Client: Which surface of the flagellar regulatory protein FlaF does this minibinder cover?

Consultant: A mostly helical face, with hydrophobic patches bordered by charged residues and loops. All structures and binding outcomes here are computational predictions, not experimental measurements.

Client: Here is the target: MMQGANAYAKVARSALSPREAEAAVLLKAAGRLQAFSGQELSSSAGLNEALMFNQKVWTILAGAVADPTNPLPDEIRQNVTNIAVYVFRTIIDVMIEPSARKLDALVSLNHHLAAGLQGSPVPSAS

And the starting binder: TEFEKVLKEMNENMEELLEVQKEAEESGEDLSEEIEKLVDKQGRLIGYLARESGTYLFYNPFFLA

Folding the sequences together gives this model.
Amino acid sequence: MMQGANAYAKVARSALSPREAEAAVLLKAAGRLQAFSGQELSSSAGLNEALMFNQKVWTILAGAVADPTNPLPDEIRQNVTNIAVYVFRTIIDVMIEPSARKLDALVSLNHHLAAGLQGSPVPSAS
Amino acid sequence: TEFEKVLKEMNENMEELLEVQKEAEESGEDLSEEIEKLVDKQGRLIGYLARESGTYLFYNPFFLA
Repeated sequence: MMQGANAYAKVARSALSPREAEAAVLLKAAGRLQAFSGQELSSSAGLNEALMFNQKVWTILAGAVADPTNPLPDEIRQNVTNIAVYVFRTIIDVMIEPSARKLDALVSLNHHLAAGLQGSPVPSAS
Repeated sequence: TEFEKVLKEMNENMEELLEVQKEAEESGEDLSEEIEKLVDKQGRLIGYLARESGTYLFYNPFFLA
């Protein structure tokens, strides 16, 4: 992918907007979880892997807002941290005792965050 | 300014969320639906504000340097 003198052109052509990449990873995590929605829920390796992926995404997000080089206003950084705590607790709860309501809550939050990043004032219809 | 209005709304929504969570714990009442609505709204406000600030939530110095 990256080659000597052609690196500039390939990065420019293949670069997703960082905004689009942020929304896409949130939606990917939601989609993995949503695959278990509407089914009989039980503990499974598949469900736990989907939960762990979402946990990884939110861990990176929480770490990013804690990074001193992140120029986000302090109020936004604090609010992301507070929401991440909710997410981590909810993930743990679903791993211990699967709950369709809590699974759907994780999916919904990721959709709303992605929609906000994309400038949409309404929830995703998908 | 519009950014500041939305920022204040985010803070107010967060305060309400924390209050409802505390009430659910203290009363034992199931307030899951209210909490979930507030969490959804918070996610949208955070995403909007990050977009408007021109700054990325997943700030990664490796890819953004």

I spell out binder residues and abbreviate the target's. What about threonine 55 to glycine with tyrosine 56 to proline?

Consultant: Threonine touches Pro71 and Leu72; tyrosine touches Pro18, Arg19 and Glu22. The step scores level with the parent, the best design so far, which only an improvement replaces. Glycine keeps a backbone hydrogen bond to Arg19 and proline makes little contact, so both original side chains seem dispensable.

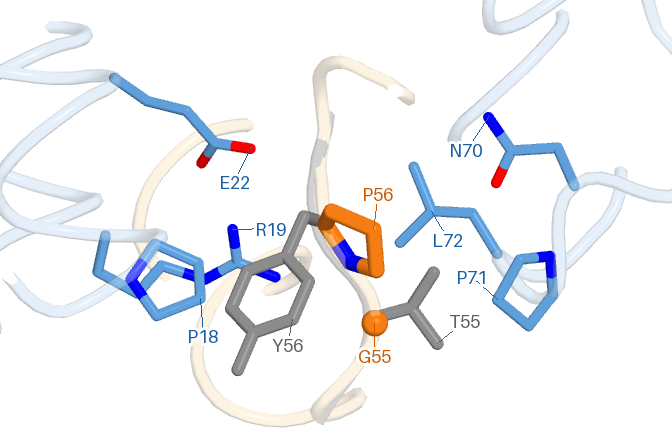
Threonine 55 to glycine and tyrosine 56 to proline near Arg19 and Pro71, with old side chains gray, new ones orange and target residues blue. The close-ups each come from a single predicted structure, whose polar contacts are dashed; the description keeps to bonds found in a majority of the models.

Client: Aspartate 40 to asparagine, with tyrosine 59 to tryptophan?

Consultant: Aspartate hydrogen-bonds to Ser108; tyrosine meets Thr69 and Asn70. Predicted affinity holds steady. The Ser108 bond and Asn70 contact survive, which may suffice.

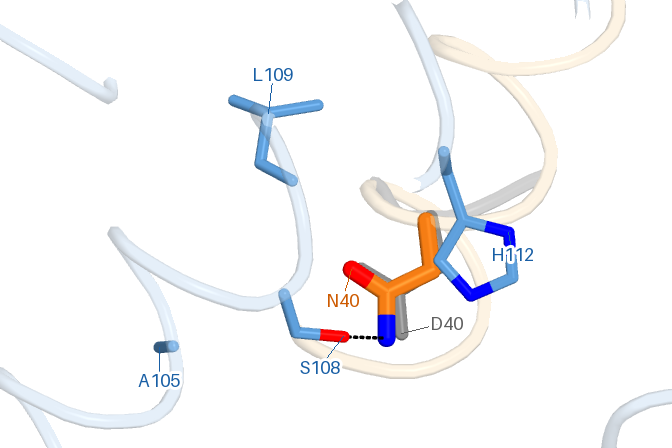
Aspartate 40 to asparagine, beside Ser108 and His112.

Client: Valine 39 to alanine, threonine 55 to leucine and tyrosine 56 to serine?

Consultant: Valine contacts Tyr86 and Leu109; the loop pair lies by Pro71 and Arg19. The step is computed to be neutral. Alanine keeps Tyr86, leucine keeps Pro71, and serine hydrogen-bonds to Glu22, perhaps offsetting lost packing.

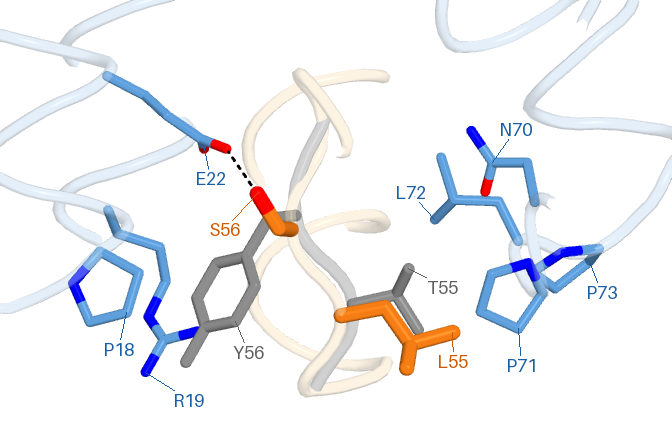
Threonine 55 to leucine and tyrosine 56 to serine, near Glu22 and Pro71.

Client: Leucine 7 to valine and serine 32 to aspartate?

Consultant: They touch Glu75 and Arg101, respectively. The prediction is essentially unchanged, and both replacements keep those partners.

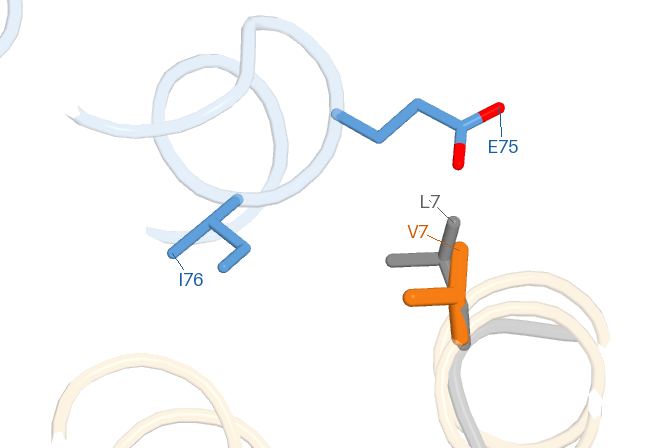
Leucine 7 to valine, beside Glu75 and Ile76.

Client: Leucine 7 to tyrosine, arginine 44 to valine and tyrosine 59 to lysine?

Consultant: Leucine meets Glu75, tyrosine meets Asn70, and arginine hydrogen-bonds to His112 and the Pro121 backbone. This ties with the parent. Valine only touches His112 and lysine hardly engages, but the new tyrosine's hydrogen bond to Glu75 may compensate.

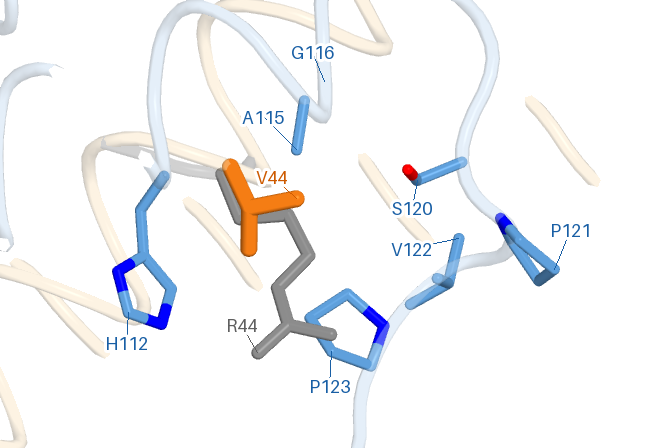
Arginine 44 to valine, near His112 and Pro121.

Client: Arginine 51 to aspartate, tyrosine 56 to glutamine and tyrosine 59 to asparagine?

Consultant: Arginine lies along Leu117 to Gly119, bonding to the backbone despite nearby, like-charged Arg19. The tyrosines adjoin Arg19 and Asn70. Predicted affinity falls sharply. Aspartate gains a salt bridge to Arg19 but abandons that stretch, and both amides touch less. The losses probably outweigh the charge pairing.

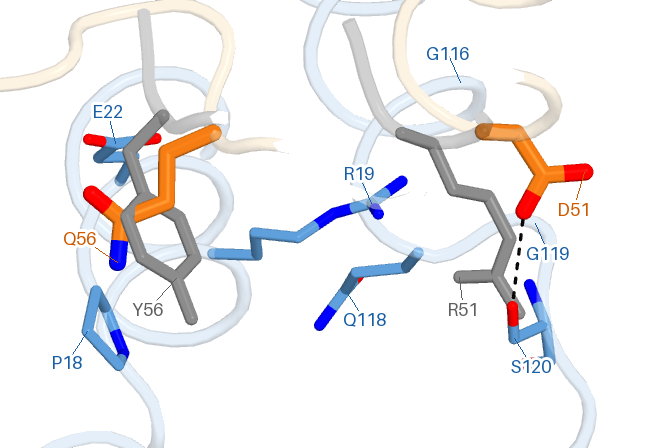
Arginine 51 to aspartate and tyrosine 56 to glutamine, near Arg19 and Gln118.

Client: Isoleucine 35 to methionine, valine 39 to methionine and arginine 44 to serine?

Consultant: The first two rest against Tyr86; arginine reaches His112 and the following loop. The result scores below the parent. Methionine 35 loses steady contact, methionine 39 misses Leu109, and serine reaches only His112; any could contribute.

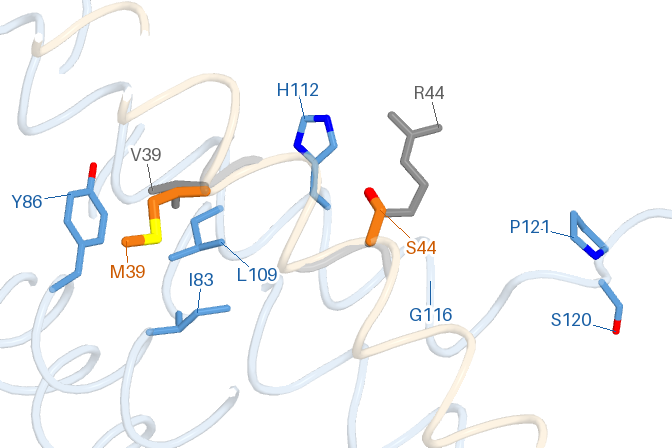
Arginine 44 to serine and valine 39 to methionine, near His112 and Tyr86.

Client: Valine 39 to alanine with arginine 44 to tyrosine?

Consultant: Valine spans Tyr86 and Leu109; arginine spans His112 and Pro123. The pair is computed to be favorable and carries forward. Tyrosine lies across His112, Ala115, Gly116 and Val122, hydrogen-bonding to the Ser120 backbone. Its broad ring plausibly suits this helix end, though neither edit is isolated.

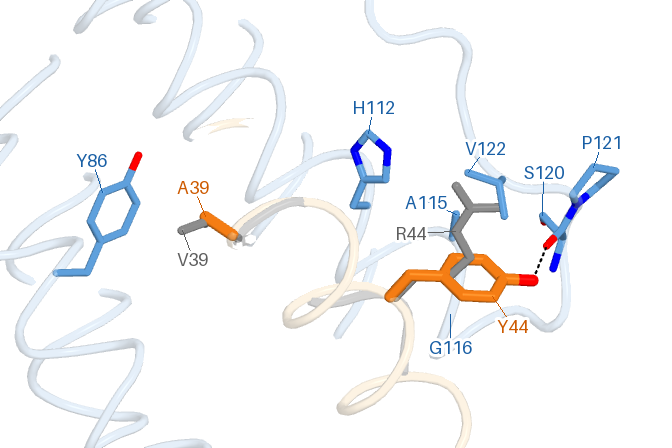
Arginine 44 to tyrosine and valine 39 to alanine, near Ala115 and Tyr86.

Client: Aspartate 40 to asparagine with alanine 65 to isoleucine?

Consultant: Aspartate bonds to Ser108 and the Leu109 backbone; the terminal alanine has no steady partner. Predicted affinity rises, and both edits stay. Asparagine preserves those bonds while isoleucine reaches Ala21 and Ala24, suggesting a gain from added hydrophobic contact.

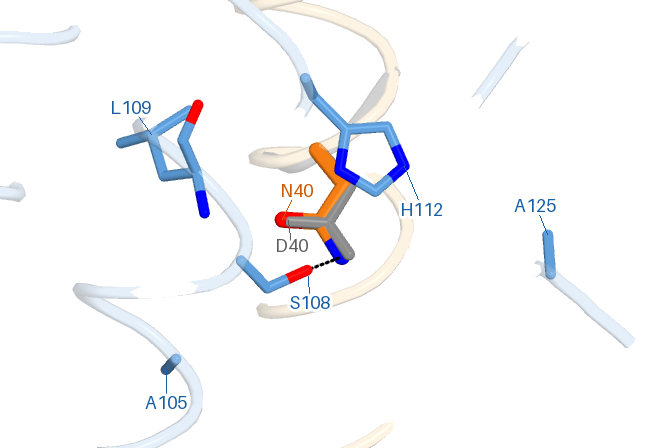
Aspartate 40 to asparagine, beside Ser108 and Leu109.

Client: Tyrosine 44 to arginine and alanine 50 to valine?

Consultant: Tyrosine covers His112 and Gly116; alanine's backbone bonds to Arg19. This is less likely to bind, by the model. Valine finds Leu72 and Leu117, but arginine loses His112, Gly116 and the Ser120 bond, the likelier cost.

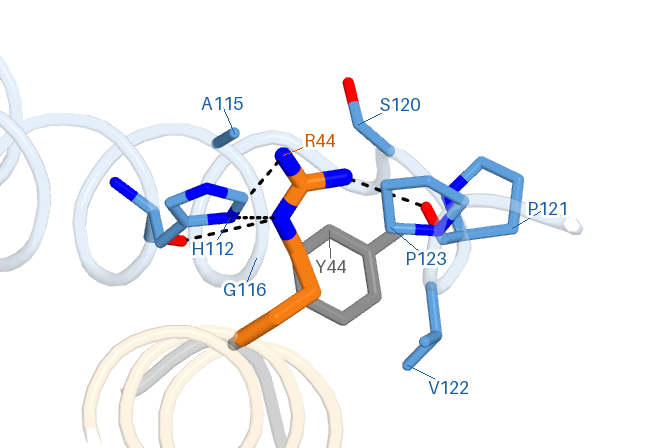
Tyrosine 44 to arginine, near His112 and Val122.

Client: Tyrosine 44 to lysine and proline 61 to leucine?

Consultant: Tyrosine bridges His112 and Ser120; proline meets Ala21 and Glu22. Predicted affinity falls. Leucine keeps proline's partners, whereas lysine retains only His112, again suggesting that the ring matters.

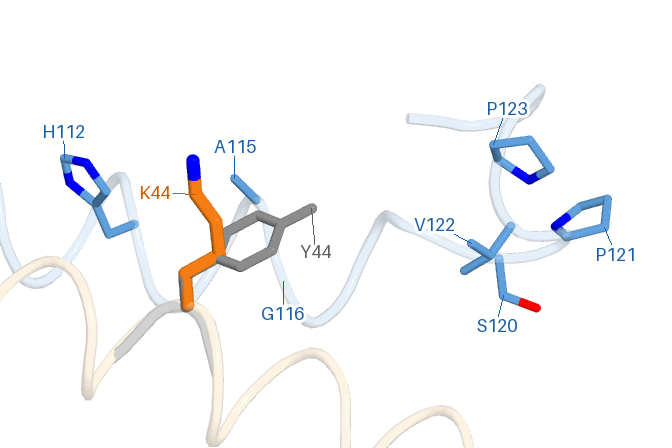
Tyrosine 44 to lysine, near His112 and Ser120.

Client: Methionine 10 to arginine and serine 53 to asparagine?

Consultant: Methionine nestles against Ile76 and Asn79; serine grazes Pro73. This scores far below the parent. Arginine gains a Glu75 salt bridge and an Asn79 bond, but leaves Ile76, and binder asparagine 11 loses its Asn79 bond. Position 53 stays peripheral, so disruption along the first helix seems responsible.

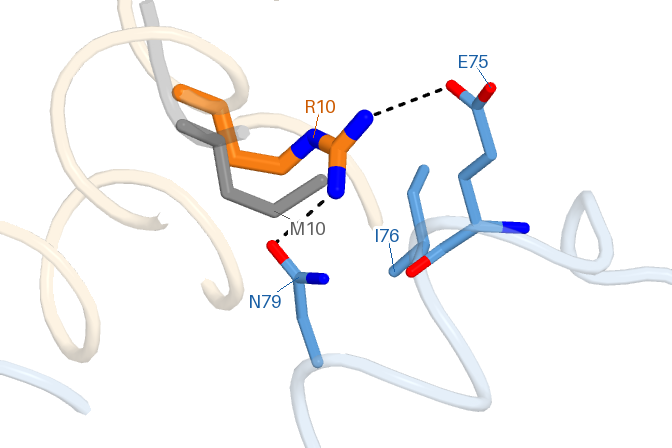
Methionine 10 to arginine, beside Glu75, Ile76 and Asn79.

Client: Asparagine 40 to serine and leucine 57 to valine?

Consultant: Asparagine bonds to Ser108 and Leu109; leucine sits among Leu61, Leu72, Leu113 and Leu117. The step is computed to be unfavorable. Serine loses the Leu109 bond and valine misses Leu113 and Leu117, so both may be too short.

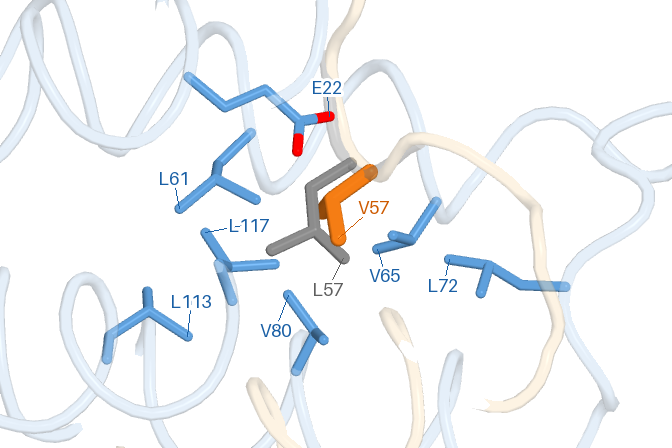
Leucine 57 to valine, among Leu61, Leu113 and Leu117.

Client: Alanine 50 to valine, proline 61 to alanine and phenylalanine 62 to isoleucine?

Consultant: Alanine's backbone bonds to Arg19, proline meets Ala21 and Glu22, and phenylalanine touches Leu16, Pro18 and Ala21. This is more likely to bind, by the model, and becomes the parent. Valine contacts Leu72 and Leu117, alanine 61 skims Ile60, and isoleucine meets Ala21 and Val25. Binder tyrosine 59 now reaches Pro18, suggesting that the third helix resettles into a better fit.

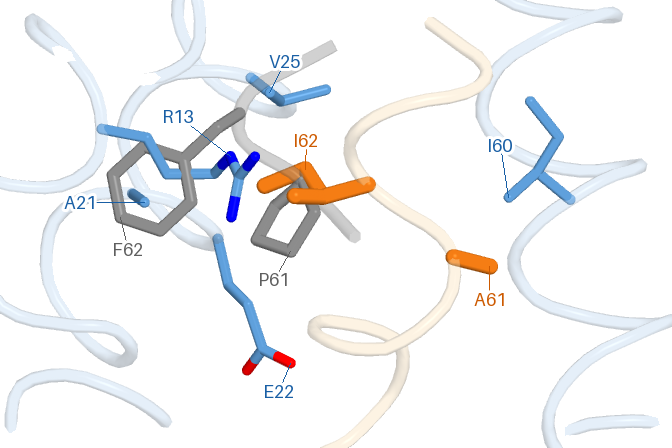
Phenylalanine 62 to isoleucine and proline 61 to alanine near Ala21 and Val25, with the old binder overlaid on the new pose.

Client: Glutamine 21 to methionine, valine 50 to tryptophan and isoleucine 62 to phenylalanine?

Consultant: Glutamine brushes Tyr86, valine meets Leu72 and Leu117, and isoleucine meets Ala21 and Val25. Predicted affinity falls. Methionine engages Tyr86, but phenylalanine loses Val25. Tryptophan reaches Leu61 and Leu113, apparently crowding binder leucine 57 away from Val80 and Leu113.

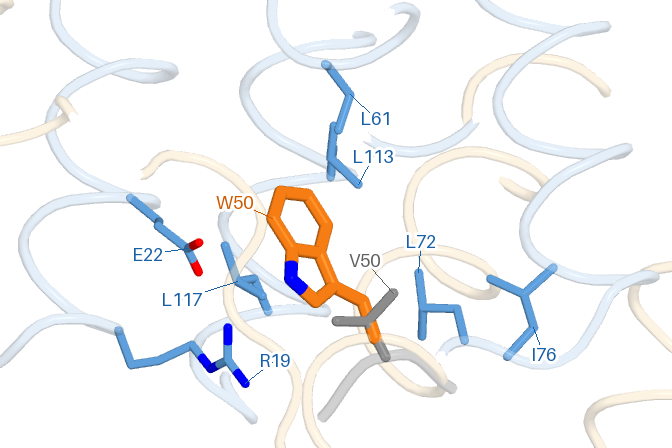
Valine 50 to tryptophan, among Leu61, Leu72 and Leu113.

Client: Tyrosine 56 to arginine, isoleucine 62 to tryptophan and leucine 64 to aspartate?

Consultant: Tyrosine touches Pro18 and Arg19, isoleucine Ala21 and Val25, and leucine Ile60. This scores below the parent. Arginine keeps only Pro18, tryptophan scarcely engages, and aspartate retains just a backbone bond to Lys56. Lost nonpolar contact is a likely cause.

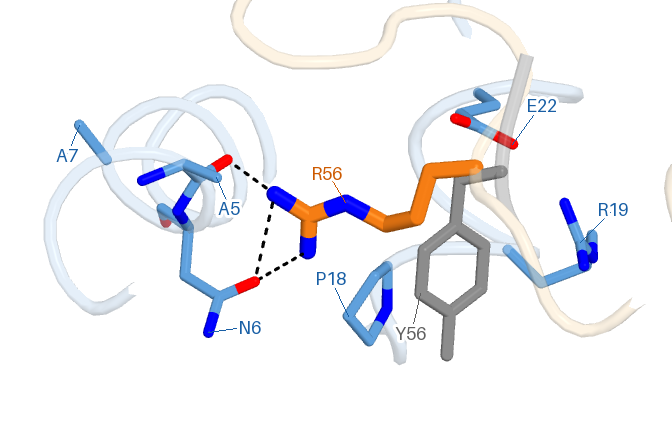
Tyrosine 56 to arginine, near Pro18 and Arg19.

Client: Methionine 10 to leucine, isoleucine 35 to valine and alanine 39 to leucine?

Consultant: Methionine spans Glu75, Ile76 and Asn79; the others touch Tyr86. The step is computed to be strongly unfavorable. Leucine 10 keeps only Asn79, valine loses Tyr86, and leucine 39 adds no partner, probably loosening both long helices' modeled grip.

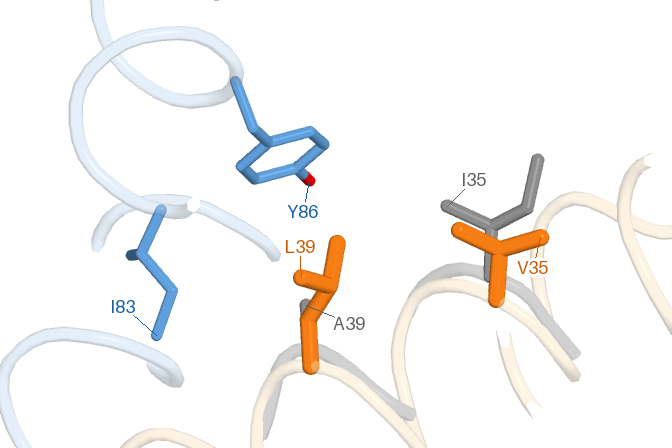
Alanine 39 to leucine and isoleucine 35 to valine, beside Ile83 and Tyr86.

Client: Which design comes out best?

Consultant: The one carrying alanine 39, asparagine 40, tyrosine 44, valine 50, alanine 61, isoleucine 62 and isoleucine 65. It scores far above the start, with a confidently predicted interface: TEFEKVLKEMNENMEELLEVQKEAEESGEDLSEEIEKLANKQGYLIGYLVRESGTYLFYNAIFLI

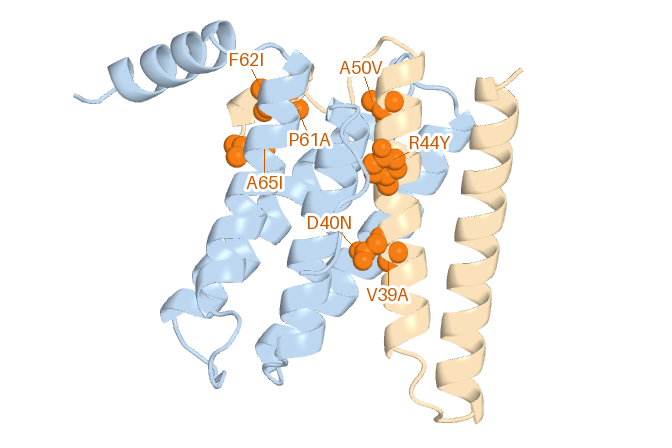
The final complex, with the target pale blue, the binder pale orange and changed side chains as orange spheres.

Client: What does this target want from a binder?

Consultant: The predictions favor fitted hydrophobic side chains: methionine 10 against Ile76, isoleucine 35 against Tyr86, valine 50 and leucine 57 in the leucine cluster, and an aliphatic tail over Val25 and Ile60. They also favor tyrosine 44 across His112 and Gly116, a hydrogen-bonding residue at 40 that reaches Ser108 and Leu109, and arginine 51 along the Leu117 backbone.

Because the edits come in groups, individual roles are inferred. Still, the predictions discourage extra bulk at binder positions 39, 50 and 62, shortening at 35 and 57, and trading packing for a salt bridge at 10 or 51.